# Design review: a minibinder against a VOC domain-containing protein

The target is a VOC domain-containing protein from Pseudomonadota, possibly a single domain of the full protein. Its binding site spans several strands and their neighboring loops.

Target sequence: MKRLHIHMSVEDLSRSIGFYSALFASQPTMVKSDYAKWMLEDPRVNFAISTRGREPGLDHLGIQVETGDELQEVYARLRQAGGDIIEQGQTTCCYARSEKSWIDDPAGIAWETFRTTGESTDYGDGSGENGARVAHEKPAEKPSACCAPQAAPKQSSACC

Starting binder, 90 residues: HSREELVEEAVEHFREEYPGYNARALARVFLRNAERYARRRGRRREELSREEAVRLGADLARRFGSGELAELAEDVGEFFASRFEELRHQ

Structure prediction before any mutation:
Amino acid sequence: MKRLHIHMSVEDLSRSIGFYSALFASQPTMVKSDYAKWMLEDPRVNFAISTRGREPGLDHLGIQVETGDELQEVYARLRQAGGDIIEQGQTTCCYARSEKSWIDDPAGIAWETFRTTGESTDYGDGSGENGARVAHEKPAEKPSACCAPQAAPKQSSACC
Amino acid sequence: HSREELVEEAVEHFREEYPGYNARALARVFLRNAERYARRRGRRREELSREEAVRLGADLARRFGSGELAELAEDVGEFFASRFEELRHQ
Repeated sequence: MKRLHIHMSVEDLSRSIGFYSALFASQPTMVKSDYAKWMLEDPRVNFAISTRGREPGLDHLGIQVETGDELQEVYARLRQAGGDIIEQGQTTCCYARSEKSWIDDPAGIAWETFRTTGESTDYGDGSGENGARVAHEKPAEKPSACCAPQAAPKQSSACC
Repeated sequence: HSREELVEEAVEHFREEYPGYNARALARVFLRNAERYARRRGRRREELSREEAVRLGADLARRFGSGELAELAEDVGEFFASRFEELRHQ
């Protein structure tokens, strides 16, 4: 069973939490100083907001899957469509570990396909424990600061 | 030069420094973003300033956090920033 993911970059986390909690009639599932997430059943979405983006607005979309088989099924469909998938492998970001890939749609919107594999006490910086699944197991850069105060202003602060 | 010709230039350029990374996909994504960015402003991609091209590369790199994949994305932006300057002077 797959879930739609939406990440919004916001200027004021507290004000945005107030707005989305009212819109969804639900408290966030997770709140941190720079991040909040609603794991909703109705609508069935993983909705995240953060203050780590460069500009307010839609940061990216995604498909959250539950199994490695579902992940590979999505990858296979995207490859058949001729998509340019950028696999990132296992990563740690947004207080979670996940296996993920990225692809841009024809309108230029970034889509993350990911499976959450665990939790992390560190926010992480989105870099992979094996950031190049394709070729080399590199010693994972210690995820010192995924979404931390930014290796770059508009990072993939929407680690899911 | 066509988008695919520029992509192959980037692939050849990064082959030795970033073996095993998908420079082709990153270059294609970067160029599509640059073309869209320029078109929204009534410009061709080669008319983007160095600063604009570098910013687009940094924006792409943020997706990956830190590490070699993010560094490659930034370097793709720098590569094309220089390449666009060359193309404007042809």

On the strands, target I86, Q88 and W102 offer a packing surface, met at the start by binder F64 and nearby residues. Charged groups add salt bridges: target D84 and D104 pair with binder arginines, and target R54 with binder D59. The target also has a D59 of its own.

All structures and outcomes here are a model's predictions, plausible but untested by experiment. Each candidate is compared with the parent sequence, the best design up to that point.

## 1. G20W+F64H

G20W+F64H gives a much poorer predicted binder. Binder F64, on helix 3, rests against target I86, Q88 and W102, while loop residue G20 has no lasting contact. The candidate cannot be placed reliably on the target. Smaller, more polar histidine probably suits this patch less well, though losing a flexible glycine may also matter.

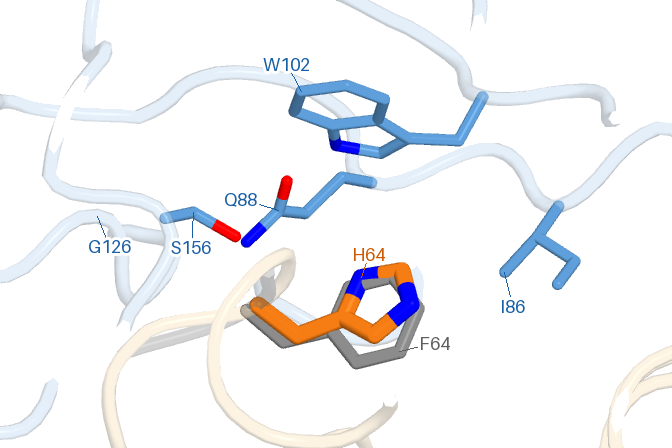
F64H laid onto the parent's pose near target I86, Q88 and W102, with the old side chain gray, the new one orange and target residues blue. Only one of the repeated predictions is pictured each time, with dashes for its possible hydrogen bonds; the text goes by what most predictions agree on, which may be fewer bonds.

## 2. G20D+L69A

G20D+L69A is predicted to be harmful. Binder L69, on helix 4, lies against target I86 and Q88, and alanine would cover less of them. The model finds no dependable pose, however, and the new charge at binder loop position 20 could share the blame.

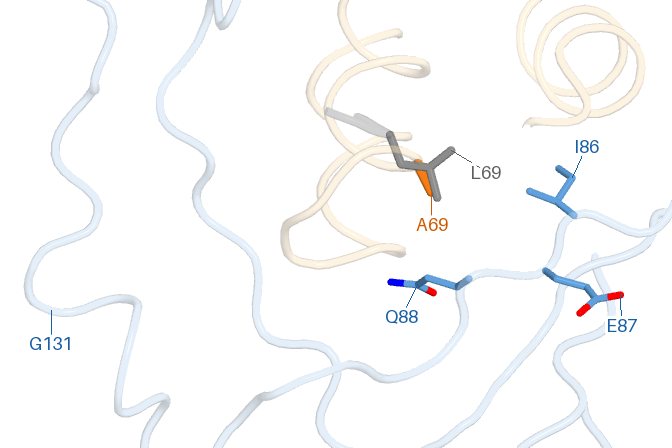
L69A beside target I86, E87 and Q88.

## 3. R36V+R63V

R36V+R63V is predicted to destabilize the complex severely. Binder R36, on helix 2, hydrogen-bonds to the backbone of target P106 and A107. Binder R63, on helix 3, contacts target W102 and forms a salt bridge with D104. No reliable pose emerges, plausibly because valine lacks arginine's reach and charge and is less suited to helices.

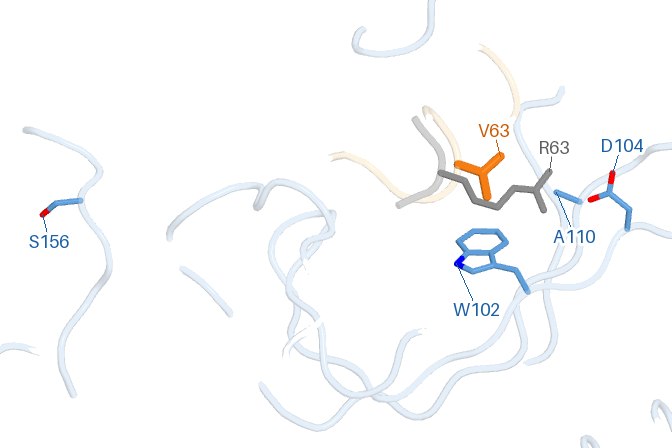
R63V near target W102, D104 and A110.

## 4. N33R

N33R yields a better predicted binder and is carried forward. On binder helix 2, asparagine only grazes target D104, whereas the longer, positive arginine forms a salt bridge with it. The pose adjusts: binder R36 settles against target A107, and binder N22 loses its hydrogen bond to the target I85 backbone. The new charge pair is the likely benefit.

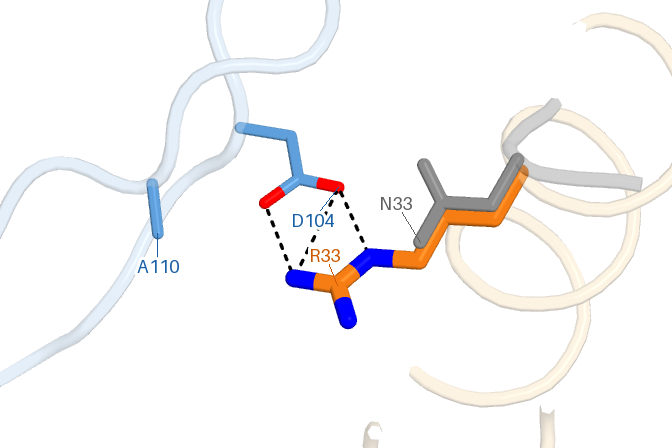
N33R with target D104 and A110.

## 5. R36D+R62K

The predicted effect of R36D+R62K is harmful. Binder R36 touches target A107 and hydrogen-bonds to its backbone, but the short, acidic aspartate keeps no stable contact. On binder helix 3, K62 loses arginine's packing against target R54 while still placing a positive charge near it. Either loss could explain the result.

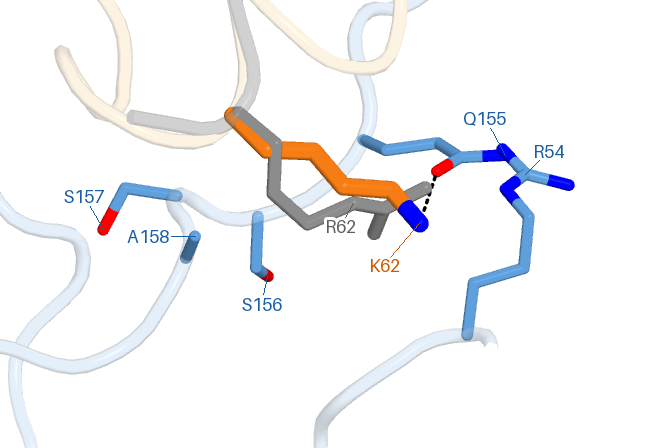
R62K near target R54, with the old binder laid onto the new pose.

## 6. F64T+E71R

F64T+E71R makes a far poorer predicted binder. Binder T64 has a backbone hydrogen bond to target Q88 but none of phenylalanine's packing on I86, Q88 and W102. In the shifted pose, binder L69 also leaves target I86. Binder position 71, on helix 4, has no steady contact before or after, so the missing ring is the likelier cause.

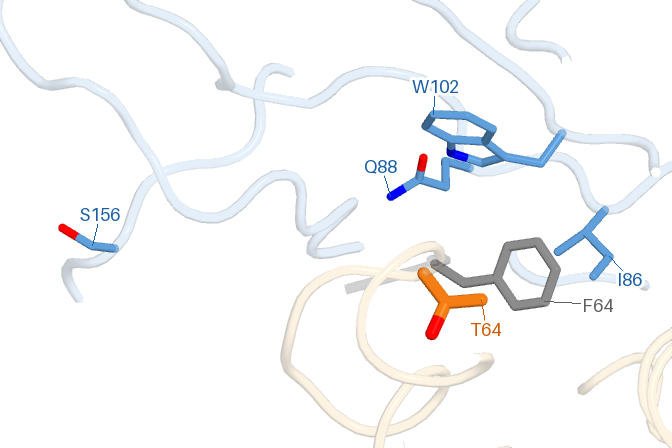
F64T among target I86, Q88 and W102.

## 7. G67I

G67I alone is predicted to be very harmful. This binder loop position merely brushes the target, at S127 before and D125 after. The pose moves, binder G65 loses its backbone hydrogen bond with target D125, and binder L69 separates from target I86. Glycine may permit a turn between helices 3 and 4 that branched isoleucine resists.

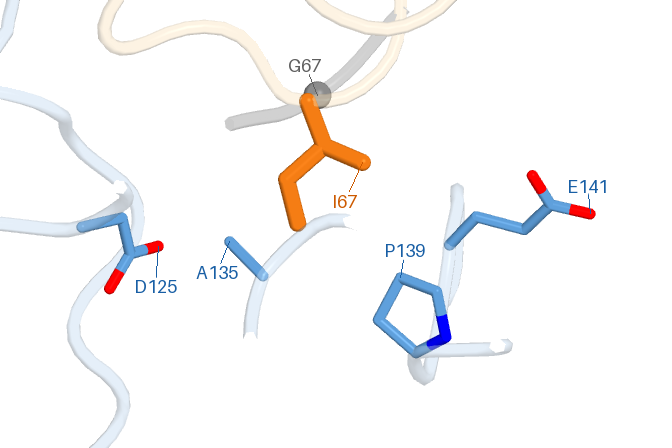
G67I near target D125, with the old binder laid onto the new pose.

## 8. R63Y+F64N

With R63Y+F64N, the complex is expected to be much less stable. In the parent sequence, binder R63 now pairs with target D59 and leans on W102, beside the patch covered by binder F64. The candidate has no trustworthy pose. It probably suffers from losing both a charge and a hydrophobic anchor, whose costs cannot be separated.

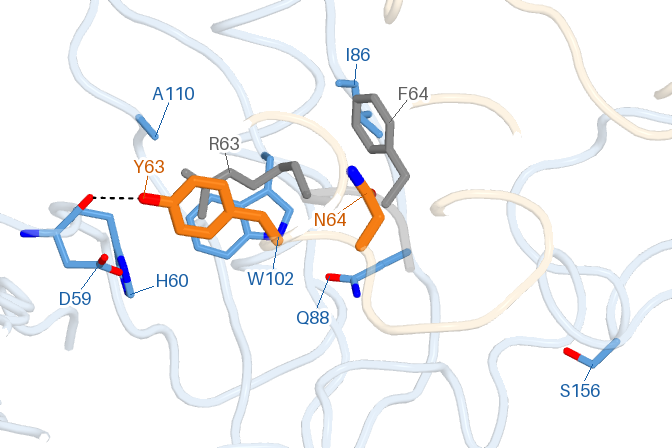
R63Y+F64N with target D59, H60, I86, Q88 and W102.

## 9. R28V+R36L

R28V+R36L is a poorer predicted binder. These helix 2 positions still touch target D84 and A107, respectively, but the salt bridge to D84 and hydrogen bond to the A107 backbone disappear. Binder R40 picks up a bond to that backbone without rescuing the candidate. Nonpolar contact appears insufficient at one or both positions.

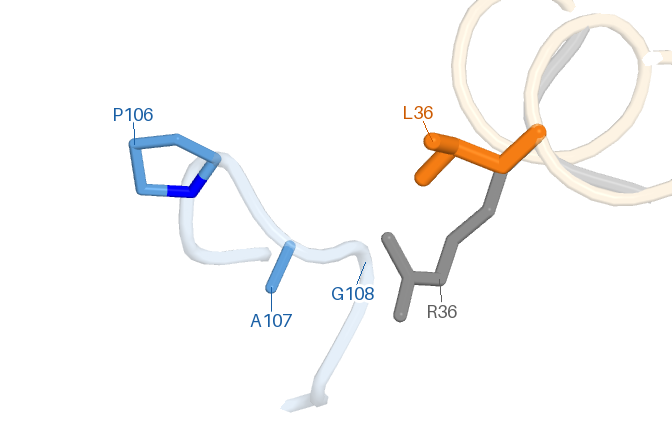
R36L beside target P106, A107 and G108, with the old binder laid onto the new pose.

## 10. V7A+R55W

V7A+R55W is predicted to be helpful, and both substitutions join the parent sequence. Binder position 7, on helix 1, has no persistent target contact, and position 55, on helix 3, only skims target R54 with either side chain. The pose changes, but these contacts do not explain the gain. Removing a positive charge near R54 is one possibility.

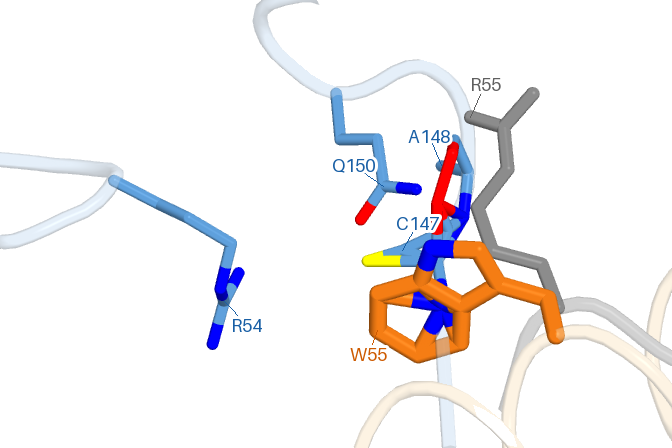
R55W near target R54, C147, A148 and Q150.

## 11. R63I+E68L

R63I+E68L is predicted to destabilize the complex strongly. Binder I63 sits against target W102 and A110 but cannot keep arginine's salt bridge to target D59. As the pose shifts, binder D59 loses its bridge to target R54, and binder F64 its packing on target Q88. Binder position 68, on helix 4, has no regular contact either way, making position 63 the main suspect.

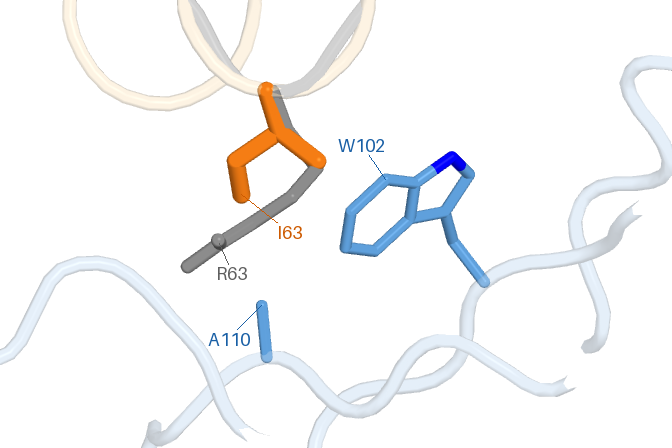
R63I against target W102 and A110, with the old binder laid onto the new pose.

## 12. H1Q+R62Y

H1Q+R62Y is predicted to stabilize the complex, and both substitutions are kept. Binder R62 presses against target R54 despite their like charges. Neutral tyrosine preserves that packing, and also contacts and hydrogen-bonds to target D59. This probably accounts for the gain, since the binder's first residue has no steady contact in either form, although neither substitution is tested alone.

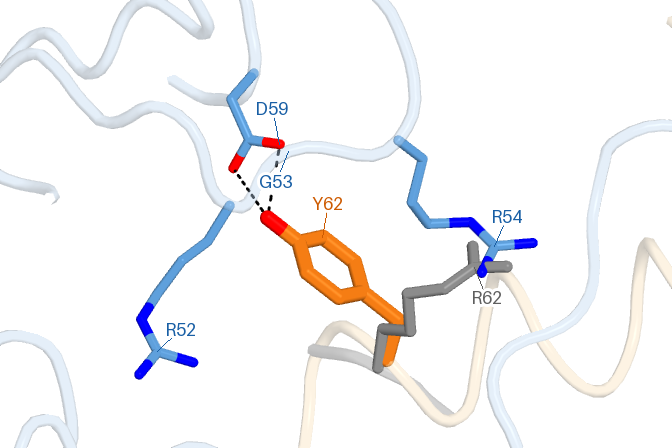
R62Y near target R54 and D59, with the old binder laid onto the new pose.

## 13. R33N

The reversion R33N produces a much poorer predicted binder. The salt bridge to target D104 dwindles to a glancing contact, and in the altered pose binder R32 loses its bridge to target D84. Binder N22 and A25 recover their starting contacts, apparently too little to compensate. With candidate 4, this suggests that R33 helps position helix 2.

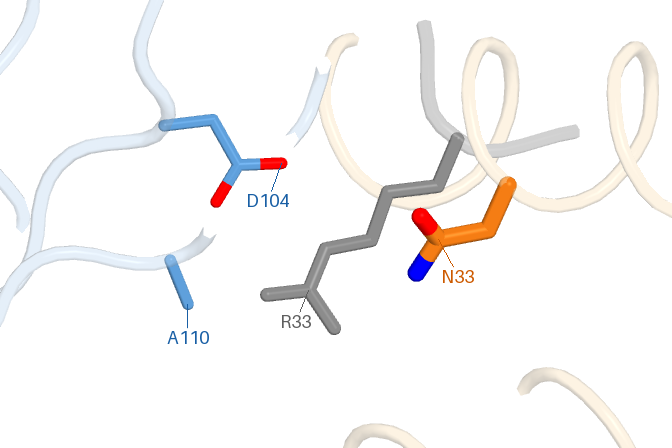
R33N with target D104 and A110.

## 14. R28Y

R28Y is predicted to be harmful. Tyrosine on binder helix 2 still lies against target D84 but cannot form arginine's salt bridge. Valine loses the same bridge in candidate 9, so positive charge seems to be what this position needs.

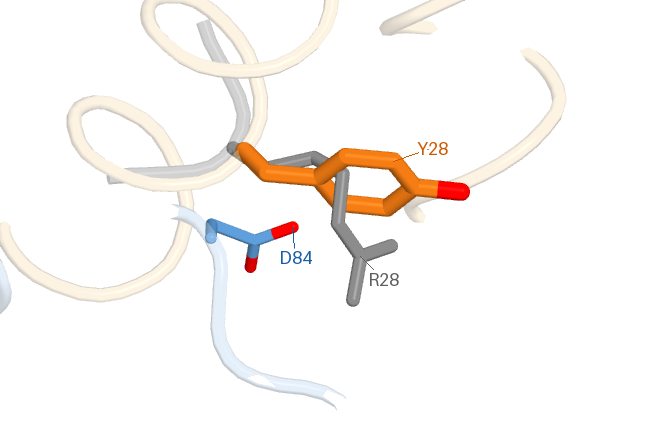
R28Y beside target D84.

## 15. D59S+A61L

D59S+A61L, both on binder helix 3, gives a far poorer predicted binder. Serine hardly reaches target R54, with which binder D59 forms a salt bridge. Leucine turns alanine's marginal contact with target R133 into packing. The lost bridge is a plausible cause, though leucine's bulk may contribute.

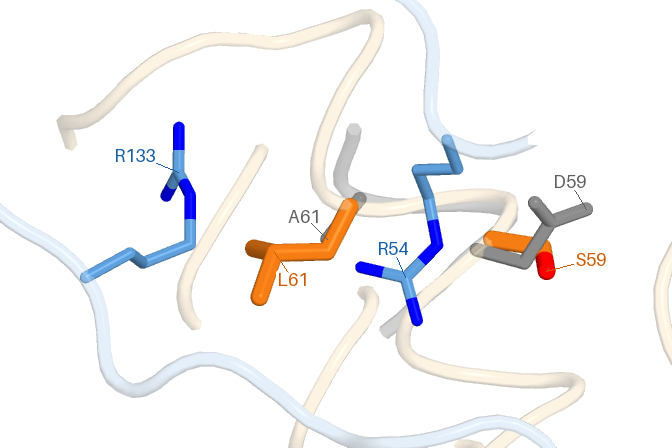
D59S+A61L with target R54 and R133.

## What this target wants from a binder

The best design is candidate 12, which carries H1Q+V7A+N33R+R55W+R62Y and is a far better predicted binder than the start.

Final sequence: QSREELAEEAVEHFREEYPGYNARALARVFLRRAERYARRRGRRREELSREEAVWLGADLAYRFGSGELAELAEDVGEFFASRFEELRHQ

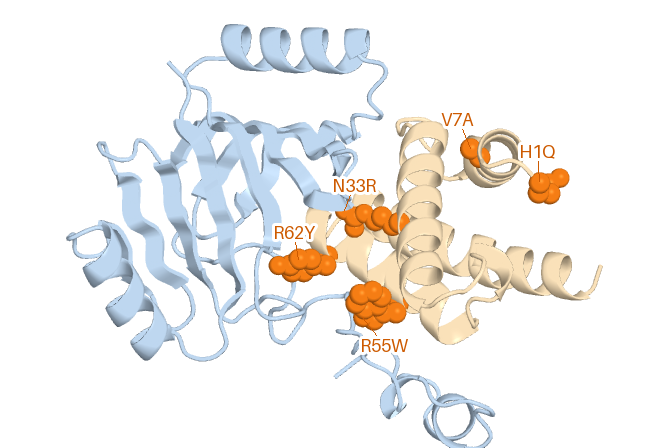
The whole final complex, with the target pale blue, the binder pale orange and side chains that differ from the start as orange spheres.

The predictions favor a hydrophobic center, with binder F64 on target I86, Q88 and W102, supported by binder L26, V29 and L69 on target I86. Around it they favor complementary charges: binder R33 with target D104, binder R28 and R32 with target D84, binder R63 with target D59, and binder D59 with target R54. Single substitutions support R33 and R28 directly, while the rest are inferred from contacts or paired substitutions, as is binder R36's role in bonding to the target A107 backbone.

Near target R54, the favored design has neutral aromatics at binder positions 55 and 62. In its confidently modelled interface, binder W55 also lies along target H136 through P139.

The predictions argue against shrinking binder F64 or L69, trading salt bridges for packing alone, and replacing binder G67 with a bulky residue such as isoleucine.